Interviewer: The target is a peptidyl-prolyl cis-trans isomerase from an unclassified Roseivirga, possibly a single domain of it: MKKLIFLAVIALVCSCNNSDEEPYDPVAQLQIDLGLIDAHLSDNGQTVQIHPSGIRYSVNNTGNGDFPINGDSVTTQYDIYTLSGRLIDTTNEDLARANGIYSASRSYGPFKYLLGTGTVIEGYEIGTSLLNVGAEGTFYVPSTLAYRNTPAFGLERNEILRIRIDVLEIF

The starting binder is a nanobody: QVQLVESGGGLVQAGGSLRLSCAASGIINQIMYMAWYRQDPGKQRALVARIDSDGGIKYDDSVKGRFTISRDNAKNTVHLQMNSLKPEDTAVYYCNARLWLRPTEYWGQGTQVTVSS

In silico complex, binder last:
Amino acid sequence: MKKLIFLAVIALVCSCNNSDEEPYDPVAQLQIDLGLIDAHLSDNGQTVQIHPSGIRYSVNNTGNGDFPINGDSVTTQYDIYTLSGRLIDTTNEDLARANGIYSASRSYGPFKYLLGTGTVIEGYEIGTSLLNVGAEGTFYVPSTLAYRNTPAFGLERNEILRIRIDVLEIF
Amino acid sequence: QVQLVESGGGLVQAGGSLRLSCAASGIINQIMYMAWYRQDPGKQRALVARIDSDGGIKYDDSVKGRFTISRDNAKNTVHLQMNSLKPEDTAVYYCNARLWLRPTEYWGQGTQVTVSS
């Protein structure tokens, strides 16, 4: 009995020798994230397409219009979840209320942005570019294409996002 | 565009109080957090206080018990109540925000706070 306790104490001391956290390695983190996404998809019996960036996605509803390109102003709607399914943000007021994240200070409704200018996270730009006007898709976005290891309240470091996107209009 | 506009800075005697305000305007995604930073001459901006959308708050140790950050969710406005001011609190104070979906933070132009003896 006492021998096992002694061994555990040694292990804890070794683990506490910290010259700070490991340096951030986005290449390694991407592989970790993709493994977690693929395990999630497998556990839920989901099949998806794979983009060269590593994003796993499905087009839930195809549209009839053009695909957006860099330089287009694109009007979208979105829901953003953690991989585990906690809703973080949405353009849909009713969904925000139903999930306890409604904010009176937030304007709800379609979100317009200029594609290819870095005004949104990279995973969102890639997801938008994979949908034609009228299409909807679901995108599993590795943390390296989202908020990386940046500490933020309400998210873990290296948070994987599941993002639903509609493309409504291109200008 | 998202814009942050600070107000409430100025000159005050040591021991006095100021209330800084920052209003966000423009196209707004869900706010992840809003914060106040300060900048001393020749130094990088340093966090003073931060408040997230969940109401979580972080203060720099030098201001705990003297400064209070609060947020008016209806107006996308953050306030910094600065009590028991010291000459060491003299700096340019910057409003800062991060919104969901955005890869970078937004900054105001800053407001001068000067605390005289």

Where do they meet?

Designer: The site includes the target's strand residues Tyr78, Ile88, Asp89 and Phe111, its helical Tyr124, and loops bearing Arg106, Val120, Ile121, Tyr147 and Phe153. All three of the nanobody's variable loops, the CDRs, reach it. Numbering is sequential along each chain, rather than by an antibody scheme. All structures and effects on binding here are computed predictions, not laboratory measurements.

Interviewer: Each candidate is compared with the incumbent, the best design so far. How does D52G/L101E fare?

Designer: The calculation strongly disfavors it. In the incumbent, Asp52 of CDR2 rests against target Phe153, while Leu101 of CDR3 sits among target Tyr78, Phe111, Val120, Ile121 and Tyr124. The candidate cannot be placed reliably. Burying a charge in that hydrophobic pocket is a plausible cause, although the glycine may contribute.

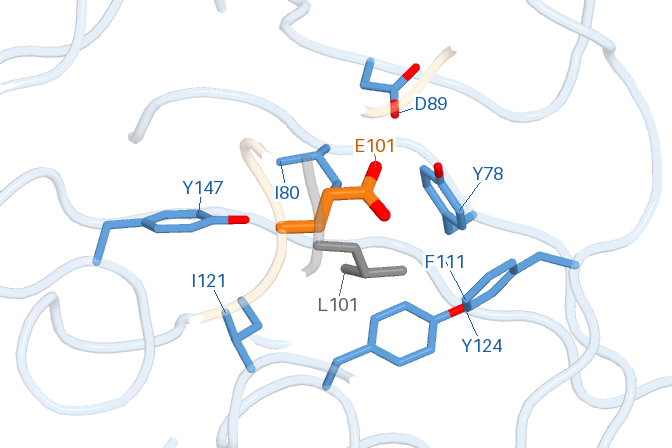
L101E is overlaid on the incumbent's pose near target Tyr78, Phe111 and Ile121, with the old side chain gray, the new one orange and target residues blue. In every panel, a dashed line is a polar contact in that particular model; only those that persist from model to model count as bonds in the text.

Interviewer: What about W100K?

Designer: It is heavily disfavored. Trp100 in CDR3 lies against target Ile88, Asp89, Tyr147 and Leu155, and with lysine no dependable pose emerges. A slender, charged side chain probably cannot cover this largely nonpolar patch as the broad indole does.

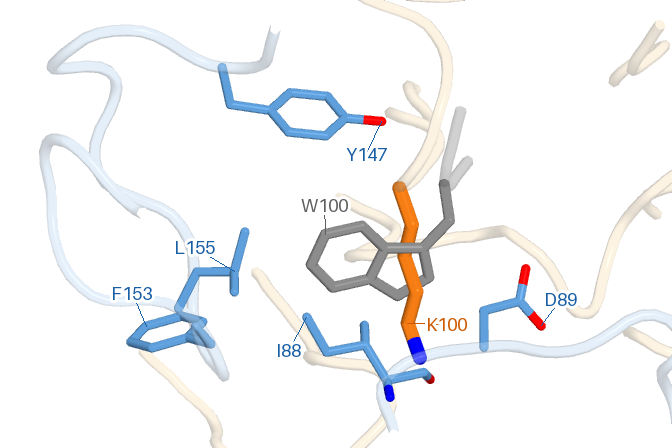
W100K is overlaid on the incumbent's pose beside target Ile88, Asp89, Tyr147 and Leu155.

Interviewer: And L101F?

Designer: The calculation disfavors it by a wide margin. Leucine occupies the pocket while its backbone hydrogen-bonds to target Ile121 and Tyr147; with phenylalanine, the binder's placement is uncertain. Being hydrophobic is apparently not enough, and the larger, rigid ring may fit poorly.

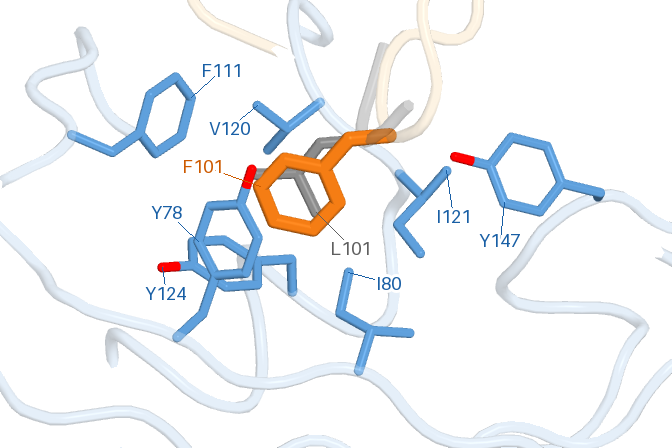
L101F is shown among target Tyr78, Phe111, Val120, Ile121 and Tyr124.

Interviewer: What does M32L do?

Designer: It is disfavored. Met32 in CDR1 touches target Tyr147 and Ala152, whereas the leucine candidate has no trustworthy pose. Methionine's flexible, unbranched chain may suit that surface better.

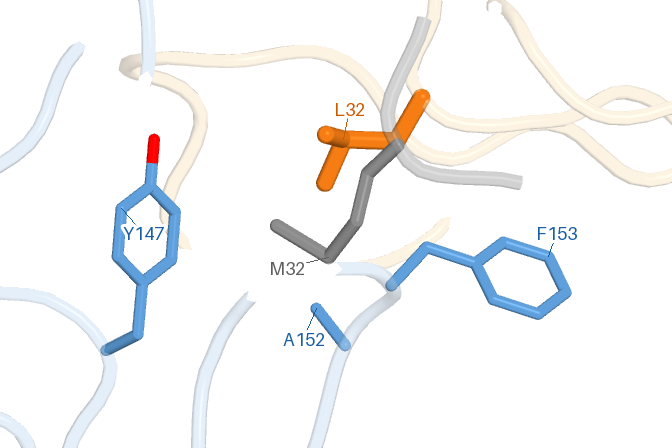
M32L is shown beside target Tyr147, Ala152 and Phe153.

Interviewer: How about P103R?

Designer: The calculation favors it, and it becomes the incumbent. Pro103 in CDR3 rests on target Thr119 and Val120. Arginine contacts target Gly118 and Val120 and forms a backbone-to-backbone hydrogen bond with Thr119, while binder Arg102 loses its own bond to that residue. Proline lacks a backbone NH and restricts the loop, so the gain may partly lie in the main chain.

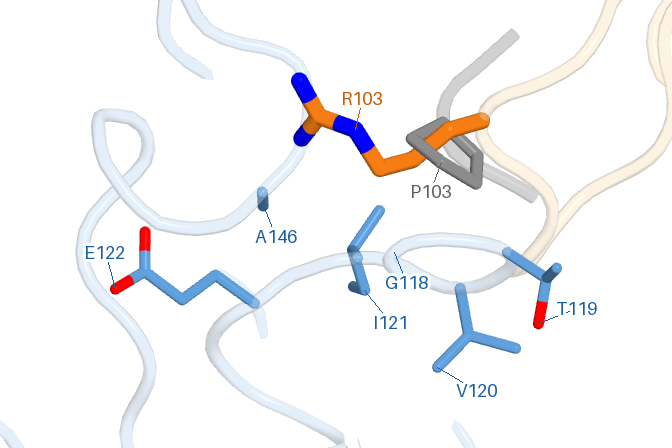
P103R is shown with target Gly118, Thr119 and Val120.

Interviewer: What happens with R98Y/W100Y?

Designer: This candidate is strongly disfavored. In the incumbent's CDR3, Arg98 only grazes target Tyr147 and Thr150, while Trp100 presses on target Ile88, Asp89 and Tyr147. The paired tyrosines yield no reliable arrangement. Shrinking the ring at position 100 could explain that, but neither edit is isolated.

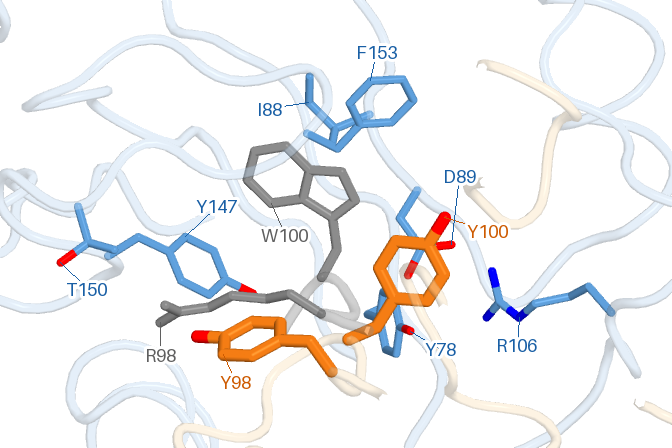
R98Y/W100Y is shown near target Ile88, Asp89, Tyr147 and Thr150.

Interviewer: And R98Y/R102S?

Designer: The calculation heavily disfavors it too. Like Arg98, binder Arg102 makes only light contact here, brushing target Phe111, Thr119, Val120 and Tyr147, yet the candidate cannot be positioned with confidence. Such faint contacts do not explain the result. Both pairs share R98Y, which makes it suspect without establishing blame.

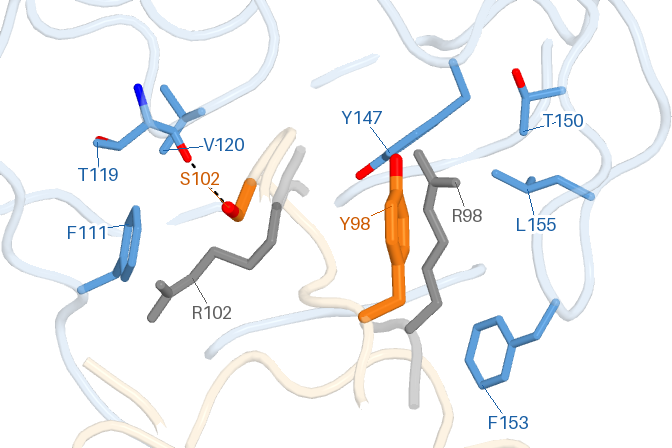
R98Y/R102S is shown near target Phe111, Thr119, Tyr147 and Thr150.

Interviewer: How does R103H compare?

Designer: It is strongly disfavored. Arginine's contacts along target Gly118 to Val120 give way to an uncertain pose. Histidine also has a backbone NH, so removing proline seems insufficient; arginine's reach or charge probably matters as well.

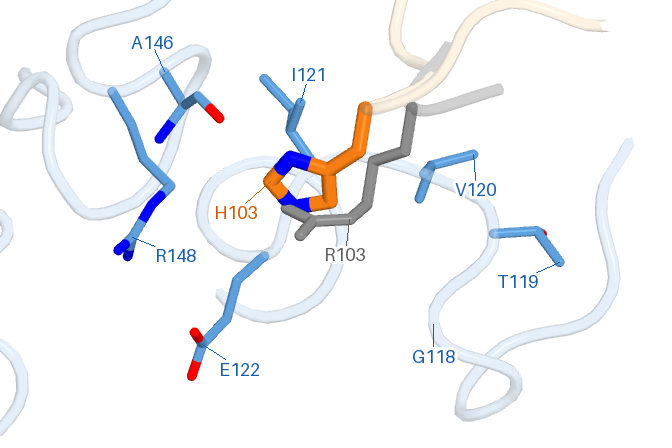
R103H is shown beside target Gly118, Thr119, Val120 and Glu122.

Interviewer: What comes of Q30R?

Designer: It is favored and joins P103R in the incumbent. Gln30 in CDR1 lies against target Asp89, bonds to it through its own backbone, and hydrogen-bonds to the backbone of target Ile101. Arginine keeps the Asp89 contacts, rests on Ile101 and bonds instead to the backbone of target Ile88. Its length, and a positive charge near aspartate, may both help.

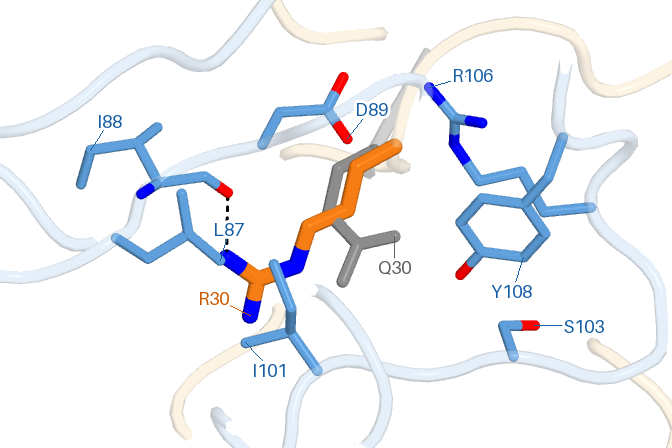
Q30R is shown with target Ile88, Asp89 and Ile101.

Interviewer: And R30N at the same position?

Designer: The calculation disfavors it sharply. Where arginine spans target Ile88, Asp89 and Ile101, asparagine leaves the binder without a credible placement. Shorter than both glutamine and arginine, it may be unable to reach their partners.

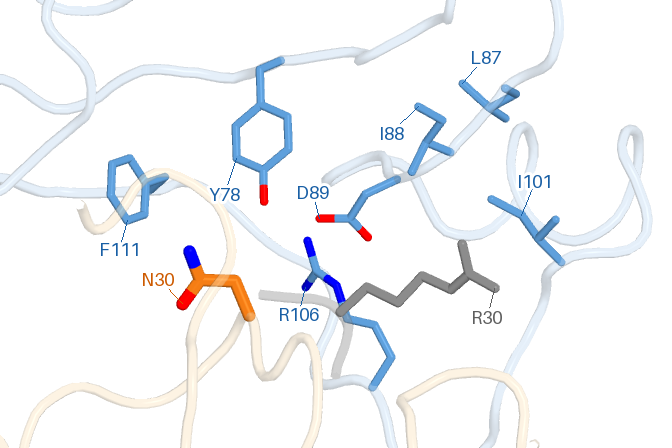
R30N is shown near target Ile88, Asp89 and Ile101.

Interviewer: What about Y33H/D54F?

Designer: It comes out about level, so the incumbent stays. Histidine in CDR1 contacts target Phe153 as tyrosine does. In CDR2, Phe54 settles against target Arg86 and Gly154, which Asp54 hardly reaches. Binder Asn76 also gains a backbone hydrogen bond to target Ser105, and binder Arg98 meets Phe153, but these additions bring no clear predicted benefit.

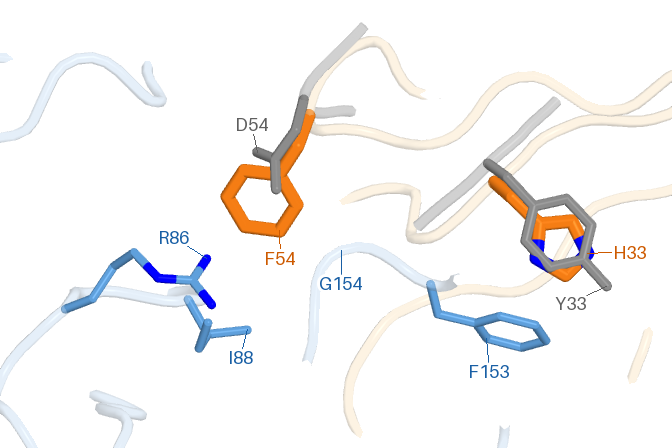
Y33H/D54F is shown with target Arg86, Phe153 and Gly154.

Interviewer: How does Y33Q/R50G fare?

Designer: The calculation favors it, and both edits carry forward. Gln33 preserves the contact with target Phe153, while position 50 in CDR2 only skims that ring before and after. Elsewhere, binder Ala35 now meets Phe153, and binder Asp54 forms a salt bridge with target Arg86. Trimming bulky side chains may let this face settle closer, though neither edit can take the credit alone.

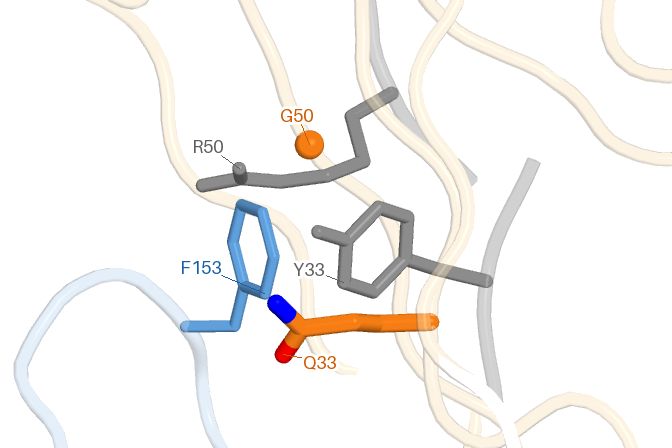
Y33Q/R50G is shown around target Phe153.

Interviewer: What does I28K do?

Designer: The calculation is essentially indifferent, and Ile28 stays in CDR1. Lysine retains the backbone hydrogen bond to target Arg106 but gives up isoleucine's contact with target Phe111. That suggests the main chain matters more here than the side chain.

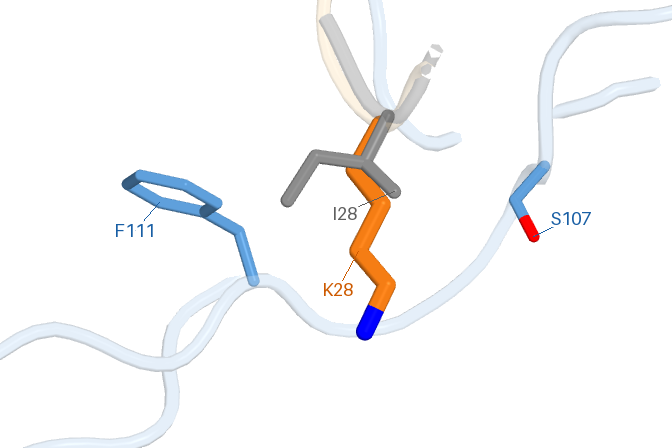
I28K is shown beside target Ser107 and Phe111.

Interviewer: And M32F?

Designer: It is disfavored. Phenylalanine touches target Tyr147 just as methionine does, and binder Trp100 gains contact with target Asp89, so the contacts do not explain the loss. Taken with M32L, it hints that this position prefers flexibility to branching or a ring.

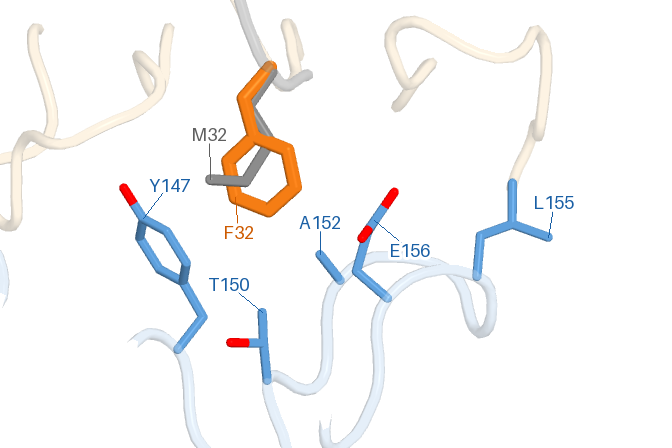
M32F is shown near target Tyr147, Thr150 and Ala152.

Interviewer: How about R102V?

Designer: Neither favored nor disfavored, it leaves the incumbent in place. Valine keeps the contact that Arg102 now has with target Phe111 but loses the backbone hydrogen bond to target Tyr147. Binder Asn29 and Asp52 gain contacts with target Phe111 and Leu155 respectively, and binder Asn76 bonds to target Ser103, perhaps compensating. Arginine seems dispensable here, which adds to the suspicion of R98Y.

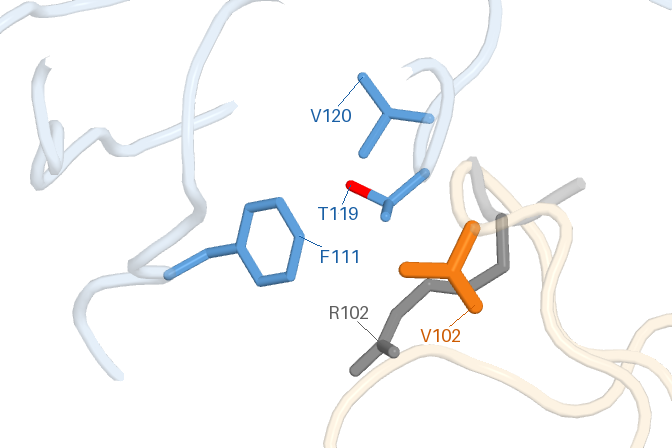
R102V is shown with target Phe111, Thr119 and Val120.

Interviewer: What happens with N29D?

Designer: The calculation strongly disfavors it. Asn29 in CDR1 hydrogen-bonds to target Tyr78, whereas aspartate merely brushes target Arg106 and Phe111. Binder Ile27 loses its contact with Arg106 and its backbone bond to target Ser107, and binder Ile28 leaves Phe111, although Trp100 gains contact with target Asp89. Aspartate adds a charge and removes a hydrogen-bond donor, which may unsettle this stretch of the loop.

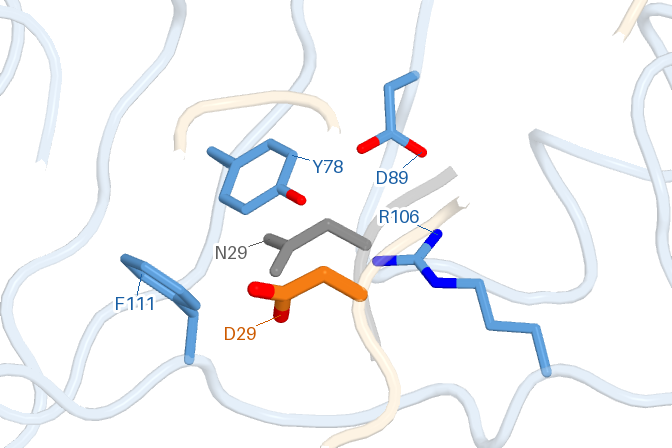
N29D is shown among target Tyr78, Asp89, Arg106 and Phe111.

Interviewer: Which design is best overall?

Designer: The calculation strongly favors Q30R/Y33Q/R50G/P103R over the start, and its interface is predicted with confidence. Its sequence is: QVQLVESGGGLVQAGGSLRLSCAASGIINRIMQMAWYRQDPGKQRALVAGIDSDGGIKYDDSVKGRFTISRDNAKNTVHLQMNSLKPEDTAVYYCNARLWLRRTEYWGQGTQVTVSS

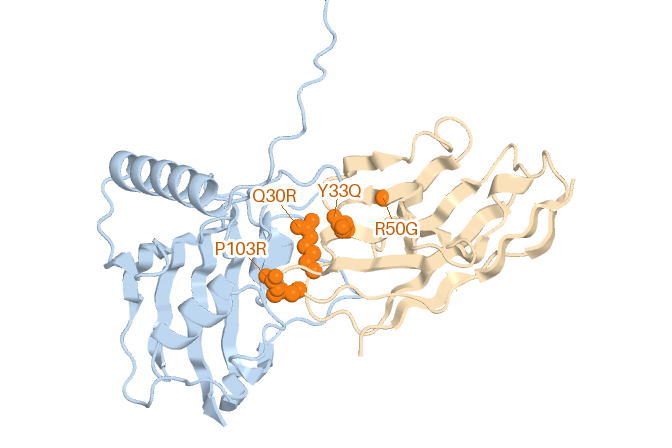
The final complex shows the target in pale blue and the binder in pale orange, with the side chains changed by Q30R/Y33Q/R50G/P103R as orange spheres.

Interviewer: What does this target want from a binder?

Designer: The predictions favor a closely fitted hydrophobic center in CDR3, with Leu101 in the pocket around target Tyr78, Phe111 and Ile121, and Trp100 across target Ile88 and Tyr147. Around it, they prefer long arginines at binder positions 30 and 103, a neutral Asn29 bonded to target Tyr78, and a flexible Met32. They also favor the smaller Gln33 and Gly50 together near target Phe153, accompanied by a salt bridge from binder Asp54 to target Arg86.

Binder positions 28 and 102 appear more forgiving, accepting lysine and valine respectively. For predicted binding, avoid lysine at 100, phenylalanine at 101, aspartate at 29, asparagine at 30, histidine at 103, and leucine or phenylalanine at 32. Glutamate at 101 and tyrosine at 98 or 100 also look risky, though that evidence comes only from paired edits.